# Substitutions in a minibinder against an Allobacillus STAS/SEC14 domain protein

Target, a STAS/SEC14 domain-containing protein from Allobacillus: MFSFLKSRDDQTIALGIEGKVSQTDAERLSQYVEENFGDDQPFNVVAYMDEVESTTFKGALEGMKFDTKRWDQFQRLAFISDKDWIEAATNIGSLLPGVETKHFNKDEVEEAWGWIMEKE

Starting binder, 93 residues: DPPPPKFGGLGMMIFLIILFNLIRRVRENEANGEEDSEENRELRREVRMLIVILIVHFGILVLKNLARGDPERLREVDRLQDRIIERLIAAAQ

The predicted pose of the binder on its target:
Amino acid sequence: MFSFLKSRDDQTIALGIEGKVSQTDAERLSQYVEENFGDDQPFNVVAYMDEVESTTFKGALEGMKFDTKRWDQFQRLAFISDKDWIEAATNIGSLLPGVETKHFNKDEVEEAWGWIMEKE
Amino acid sequence: DPPPPKFGGLGMMIFLIILFNLIRRVRENEANGEEDSEENRELRREVRMLIVILIVHFGILVLKNLARGDPERLREVDRLQDRIIERLIAAAQ
Repeated sequence: MFSFLKSRDDQTIALGIEGKVSQTDAERLSQYVEENFGDDQPFNVVAYMDEVESTTFKGALEGMKFDTKRWDQFQRLAFISDKDWIEAATNIGSLLPGVETKHFNKDEVEEAWGWIMEKE
Repeated sequence: DPPPPKFGGLGMMIFLIILFNLIRRVRENEANGEEDSEENRELRREVRMLIVILIVHFGILVLKNLARGDPERLREVDRLQDRIIERLIAAAQ
């Protein structure tokens, strides 16, 4: 389930992720991006992850469609969680070319937002 | 300098994290002697589903990177993705 949270930055989506990721969750995210960033405005994500358990088949398909559609708009992704296996998965995924992703613990929220709003 | 290729996104990262958790749960059930439980069979099906989707996801991104700057080729990749999604839905029924 996705929860849309108050963001600290106009170019960043603050997202809570827990439980099961569904088709409706992916569709809500796609609509949110369309309404706030259109087809060409770049955006970042700060994802607060707790007990993320599974995804539906249609949720995974819709998530893939979202990624491949928004491929050039997506910039940075910060995951906030105290789970060691989320940190490990994030570190492995960050090895993919062009993926700017970092993991932060729950007591490092200020660091996460600082990194997200950093200008190059 | 050409822009670097992009092989990831929010969805890919979320699904990778979910895959790690599912594999961890499958191994935990096996360690507890529950490898043939209904729960573990469902978890293994979800693992296979996510692996297939992640492979397709990565393949589409490879094709989009190769088609950069060519709108006709990008539209062809989009059509291919739609066909693959239709086949995945049909196979899941």

The binder's first helix lies against a largely hydrophobic site that includes target F2, I17, F79 and W85. Its second and third helices cover the target's helical stretch from F57 to W71, and its N-terminal loop runs beside target P97. All structures and outcomes here are computed rather than measured, so real binding may differ.

## R68W

What happens when binder R68, in the loop after helix 2, becomes tryptophan?

Prediction: Computed binding stays about level with the starting design, which remains the running best. Arginine packs against target W71 and forms a salt bridge with target D72. Tryptophan keeps only the packing, suggesting that the bridge is dispensable.

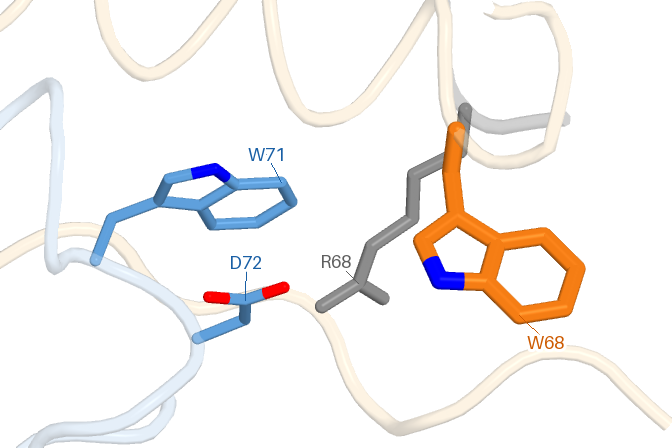
R68W beside target W71 and D72, with the old side chain gray, the new one orange and target residues blue. Dashes in these pictures mark polar contacts in a single prediction; the text goes by what most predictions agree on, which may be fewer bonds.

## G8K and L10Q

How does a mutant fare with lysine in the N-terminal loop and glutamine in helix 1?

Prediction: The modelled interaction gets far weaker, and the pair is dropped. Binder L10 packs against target V45 and L77, whereas glutamine meets target V99 and loses the backbone hydrogen bond to target D67. Binder K8 reaches target W71 and D72, which glycine does not, but binder F7 and M12 lose their backbone hydrogen bonds. Either substitution could be disturbing this segment.

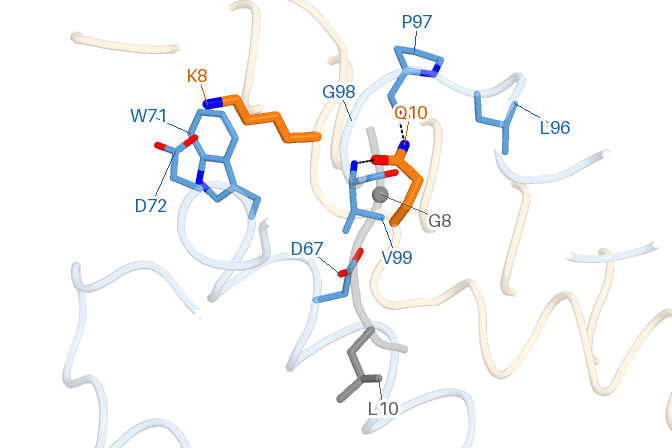
L10Q and G8K near target D67, W71, D72 and V99, with the old binder overlaid on the new pose.

## I53V and N65D

What follows from a smaller side chain and a new negative charge in helix 2?

Prediction: Computed binding hardly moves, so neither is kept. Binder I53 touches target F57, A60 and L61, while valine reaches only A60. Aspartate largely gives up asparagine's contact with target W71. These contacts appear expendable.

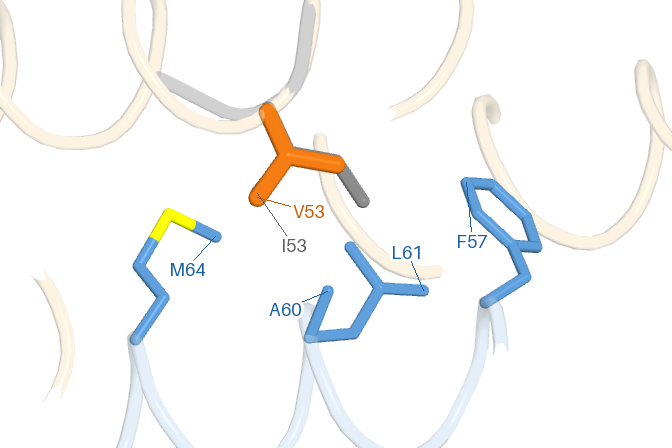
I53V with target F57, A60, L61 and M64.

## F20V

What if binder F20, in helix 1, shrinks to valine?

Prediction: The modelled interaction is about as strong, and the running best stands. Phenylalanine covers target A89 and I92, and valine only A89, so a small hydrophobic group seems sufficient.

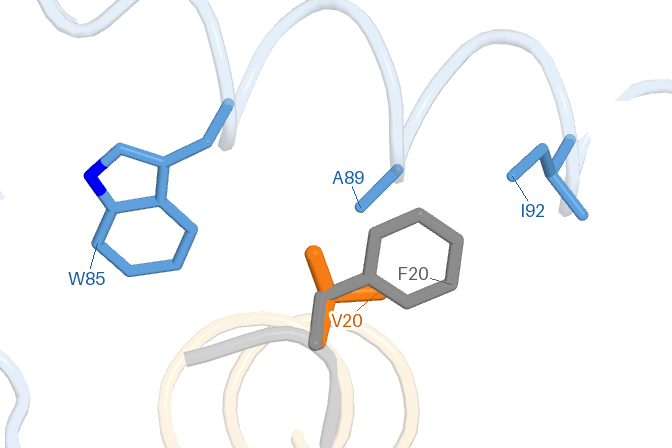
F20V with target W85, A89 and I92.

## K6A

How does alanine compare with lysine in the N-terminal loop?

Prediction: The substitution is predicted to be roughly neutral and is not retained. Binder K6 rests on target W71, which alanine only grazes. Binder L61 also leaves that ring, and binder R68 loses its salt bridge, at little apparent cost.

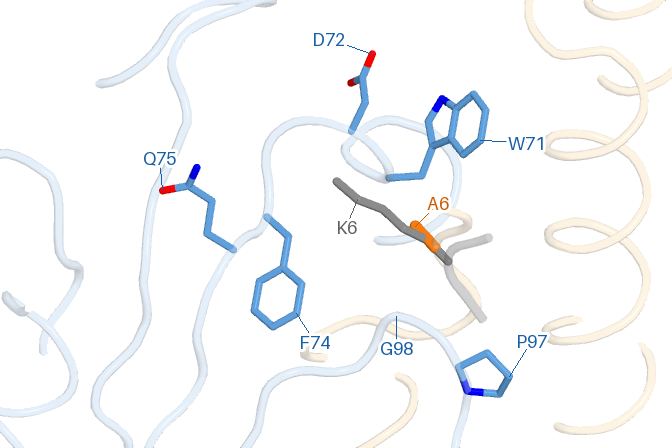
K6A near target W71, D72, P97 and G98.

## H57N and N65H

What comes of exchanging histidine and asparagine within helix 2?

Prediction: Computed binding holds steady, leaving the running best in place. Like histidine, binder N57 contacts target M64 and hydrogen-bonds to target D67, which may explain the tolerance. Binder H65 loses most of asparagine's contact with target W71.

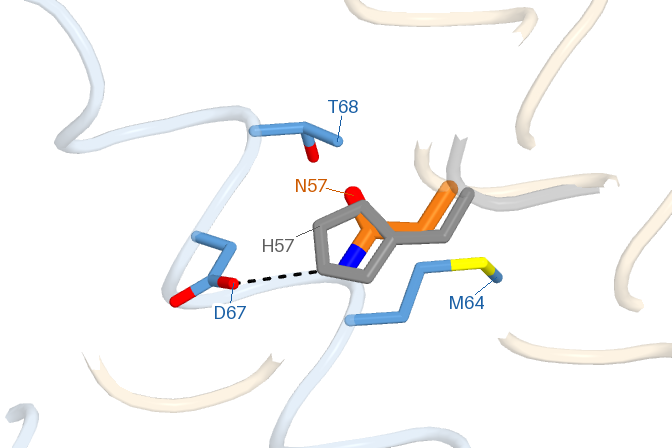
H57N with target M64, D67 and T68.

## F7H and I53T

What do polar replacements in the N-terminal loop and helix 2 do?

Prediction: Together they are predicted to weaken binding and are discarded. Binder H7 preserves phenylalanine's packing and backbone hydrogen bond with target P97. Binder T53 keeps only target A60, as valine did without a predicted penalty. Lost contacts therefore explain little, though added polarity at either hydrophobic surface may be responsible.

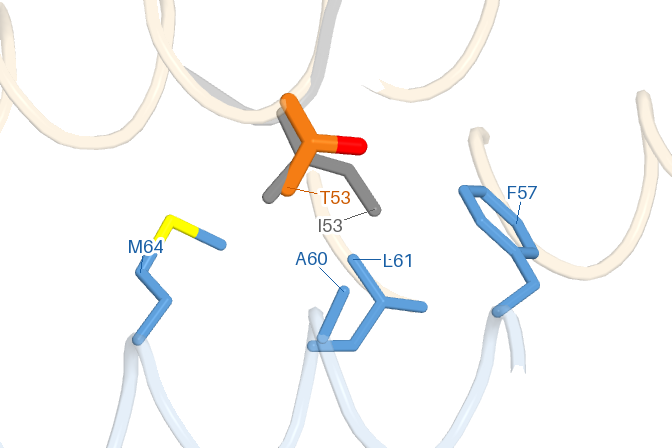
I53T with target F57, A60, L61 and M64.

## V56L and H57Y

How does enlarging two neighbors in helix 2 turn out?

Prediction: The complex is predicted to be about equally stable, and the mutant is set aside. Binder L56 meets target M64, as valine does. Binder Y57 keeps histidine's contacts, including the hydrogen bond to target D67, and adds target T68. Helix 1 meanwhile loses contact with target L77, perhaps offsetting any gain.

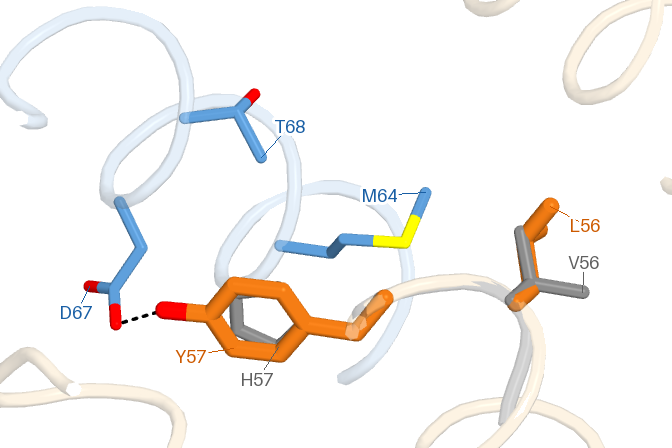
H57Y and V56L with target M64, D67 and T68.

## P5M and A92Y

What about larger residues near both ends of the binder?

Prediction: Computed binding is little changed, and neither carries forward. Methionine, like proline, only brushes target P97 and G98. Tyrosine contacts target F57, as alanine already does, so the added bulk finds no new partner.

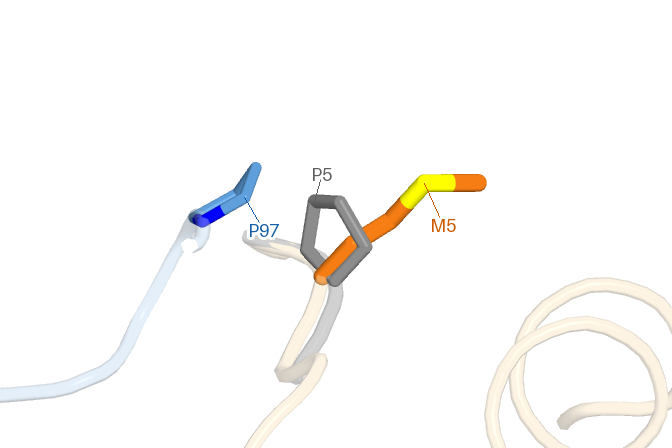
P5M beside target P97.

## G11F

What happens when binder G11, early in helix 1, becomes phenylalanine?

Prediction: The modelled interaction gets stronger, and this mutant becomes the running best. Glycine offers only a backbone hydrogen bond to target D67. Phenylalanine keeps it and packs against target F2, A26, L29, G63, F66 and D67. The ring probably fills a mostly hydrophobic pocket that glycine leaves empty.

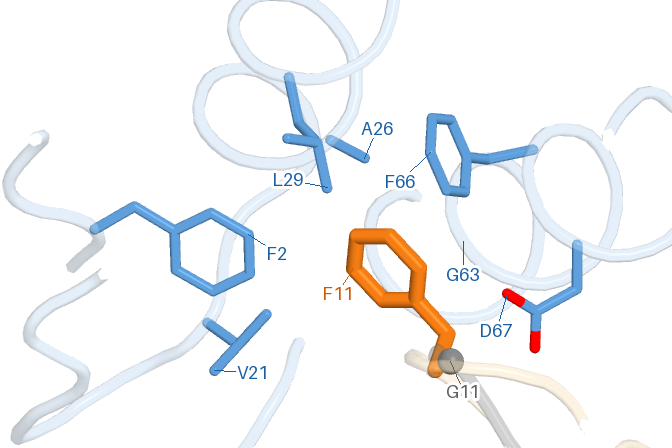
G11F among target F2, A26, L29, G63, F66 and D67.

## I53L

With G11F in place, how does leucine compare with isoleucine in helix 2?

Prediction: Leucine is predicted to destabilize the complex, so isoleucine stays. Binder I53 now touches target A60 and M64, and leucine trades both for target F57. Since leucine is similarly hydrophobic, shape may be the problem: isoleucine and the tolerated valine branch nearer the backbone.

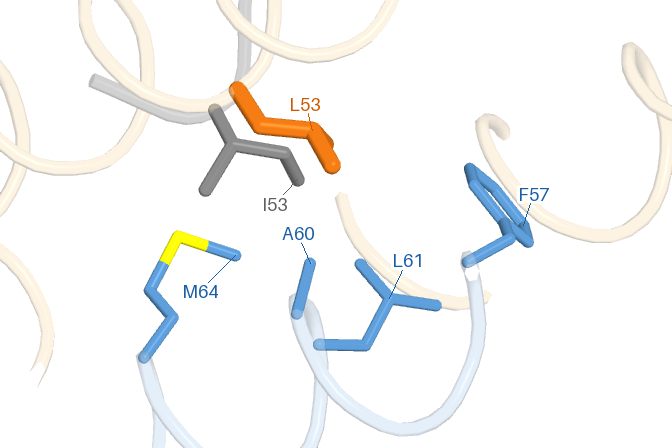
I53L with target F57, A60, L61 and M64.

## F7L and M12F

What results from leucine in the N-terminal loop and another phenylalanine in helix 1?

Prediction: Computed binding goes up, and both join G11F in the running best. Binder L7 retains the packing and backbone hydrogen bond with target P97. Binder F12, like methionine, touches target L96 and hydrogen-bonds through its backbone to target D67. Nearby, binder P5 gains target P97, and binder K6 gains target D72 and G98. The loop may sit more snugly, but neither substitution can be credited alone.

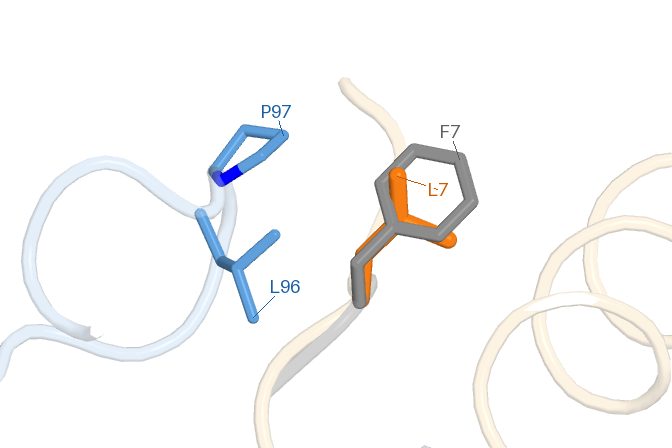
F7L beside target L96 and P97.

## I85E

How does glutamate fare in place of binder I85, in helix 3?

Prediction: The modelled interaction keeps about the same strength, and isoleucine remains. It packs against target L61, M64 and K65. Glutamate keeps M64 and forms a salt bridge with target K65, which binder D82 now does too. Charge pairing may compensate for lost packing.

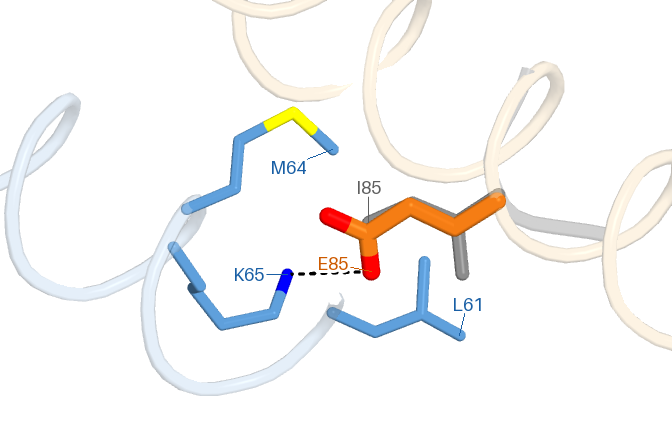
I85E with target L61, M64 and K65.

## Q81R

What if binder Q81, also in helix 3, becomes arginine?

Prediction: Computed binding shows no clear shift, so the running best is unchanged. Both residues hydrogen-bond to target T68. Arginine packs against target K65 instead of T68, while binder I85 loses K65, apparently an even exchange.

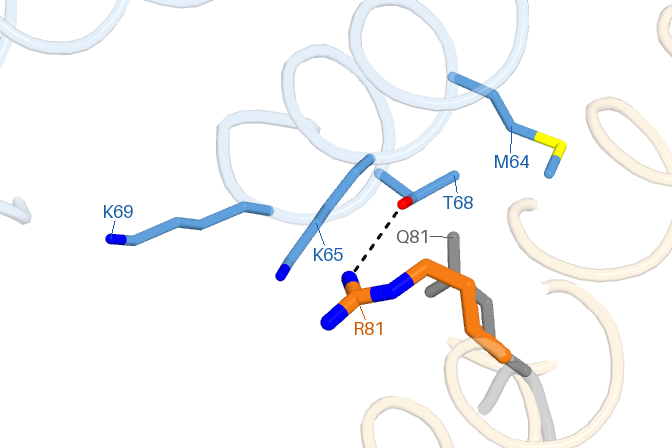
Q81R with target M64, K65, T68 and K69.

## G8Y and M13N

What follows from tyrosine in the N-terminal loop and asparagine in helix 1?

Prediction: The modelled interaction gets weaker, and the pair is left behind. Unlike glycine, binder Y8 packs against target G93, L96 and V99, and hydrogen-bonds to target T101 and the V99 backbone. Binder M13 contacts target F79, T90, G93 and T101, while asparagine meets only target L77 and F79. Burying a polar amide there may outweigh tyrosine's new contacts, although neither substitution is tested alone.

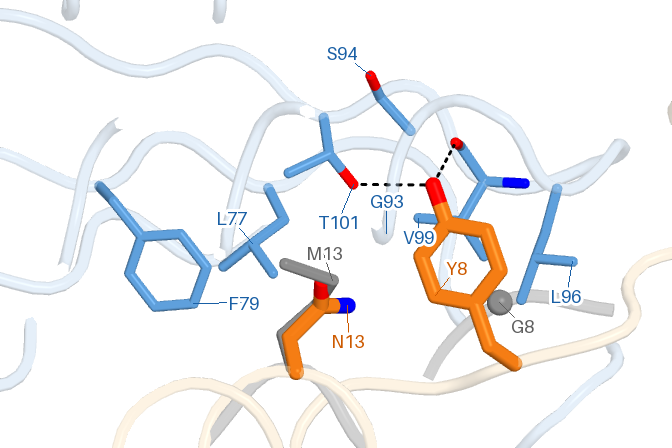
G8Y and M13N near target L77, F79, G93, L96, V99 and T101.

## L61I

How does isoleucine compare with binder L61, in helix 2?

Prediction: No appreciable change in binding is expected, and leucine is kept. Both pack against target T68 and W71, so either shape seems to fit.

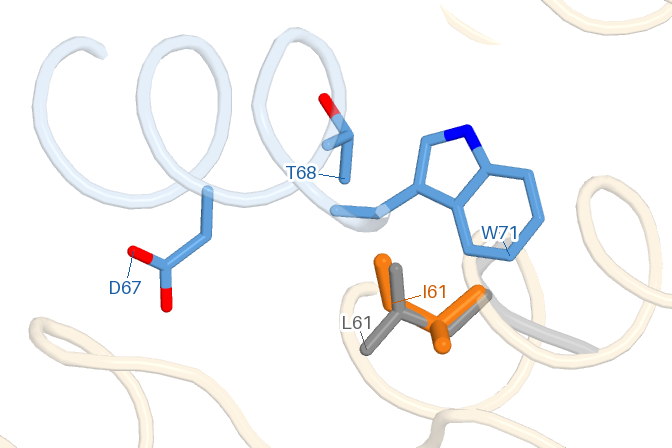
L61I with target D67, T68 and W71.

## What this target wants from a binder

The best design overall carries F7L, G11F and M12F: DPPPPKLGGLFFMIFLIILFNLIRRVRENEANGEEDSEENRELRREVRMLIVILIVHFGILVLKNLARGDPERLREVDRLQDRIIERLIAAAQ

It is predicted to bind far more strongly than the starting design, with a confidently modelled interface.

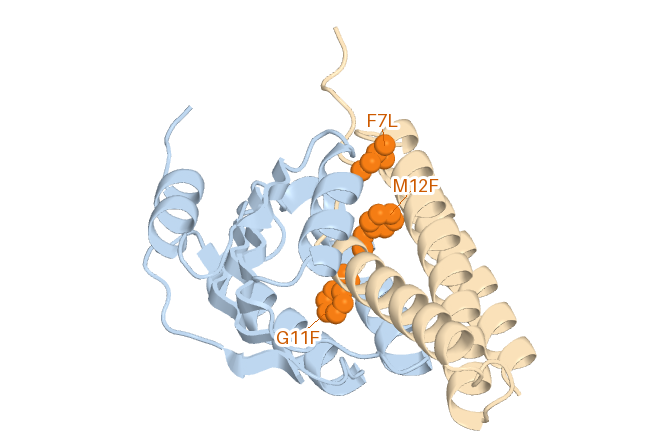
The final complex, with the target pale blue, the binder pale orange and side chains that differ from the start as orange spheres.

The predictions favor a hydrophobic first helix, most clearly with phenylalanine at binder position 11, beside target F2, L29 and F66. Binder L10, M13, I14, F15, I17 and I18 supply further packing. The backbone at binder positions 10 to 12 hydrogen-bonds to target D67, and at position 7 to target P97. Leucine at 7 and phenylalanine at 12 are favored as a pair.

In helix 2, the predictions favor isoleucine or valine at binder position 53, over target A60. Every residue tried at binder position 57 hydrogen-bonds to target D67 and is tolerated. Binder positions 6, 20, 65, 68, 81 and 85 appear adaptable, and salt bridges bring no clear predicted gain.

The predictions argue against leucine at binder position 53. They also discourage polar replacements for the hydrophobic residues at 7, 10, 13 and 53, though each of those was tested only alongside another substitution.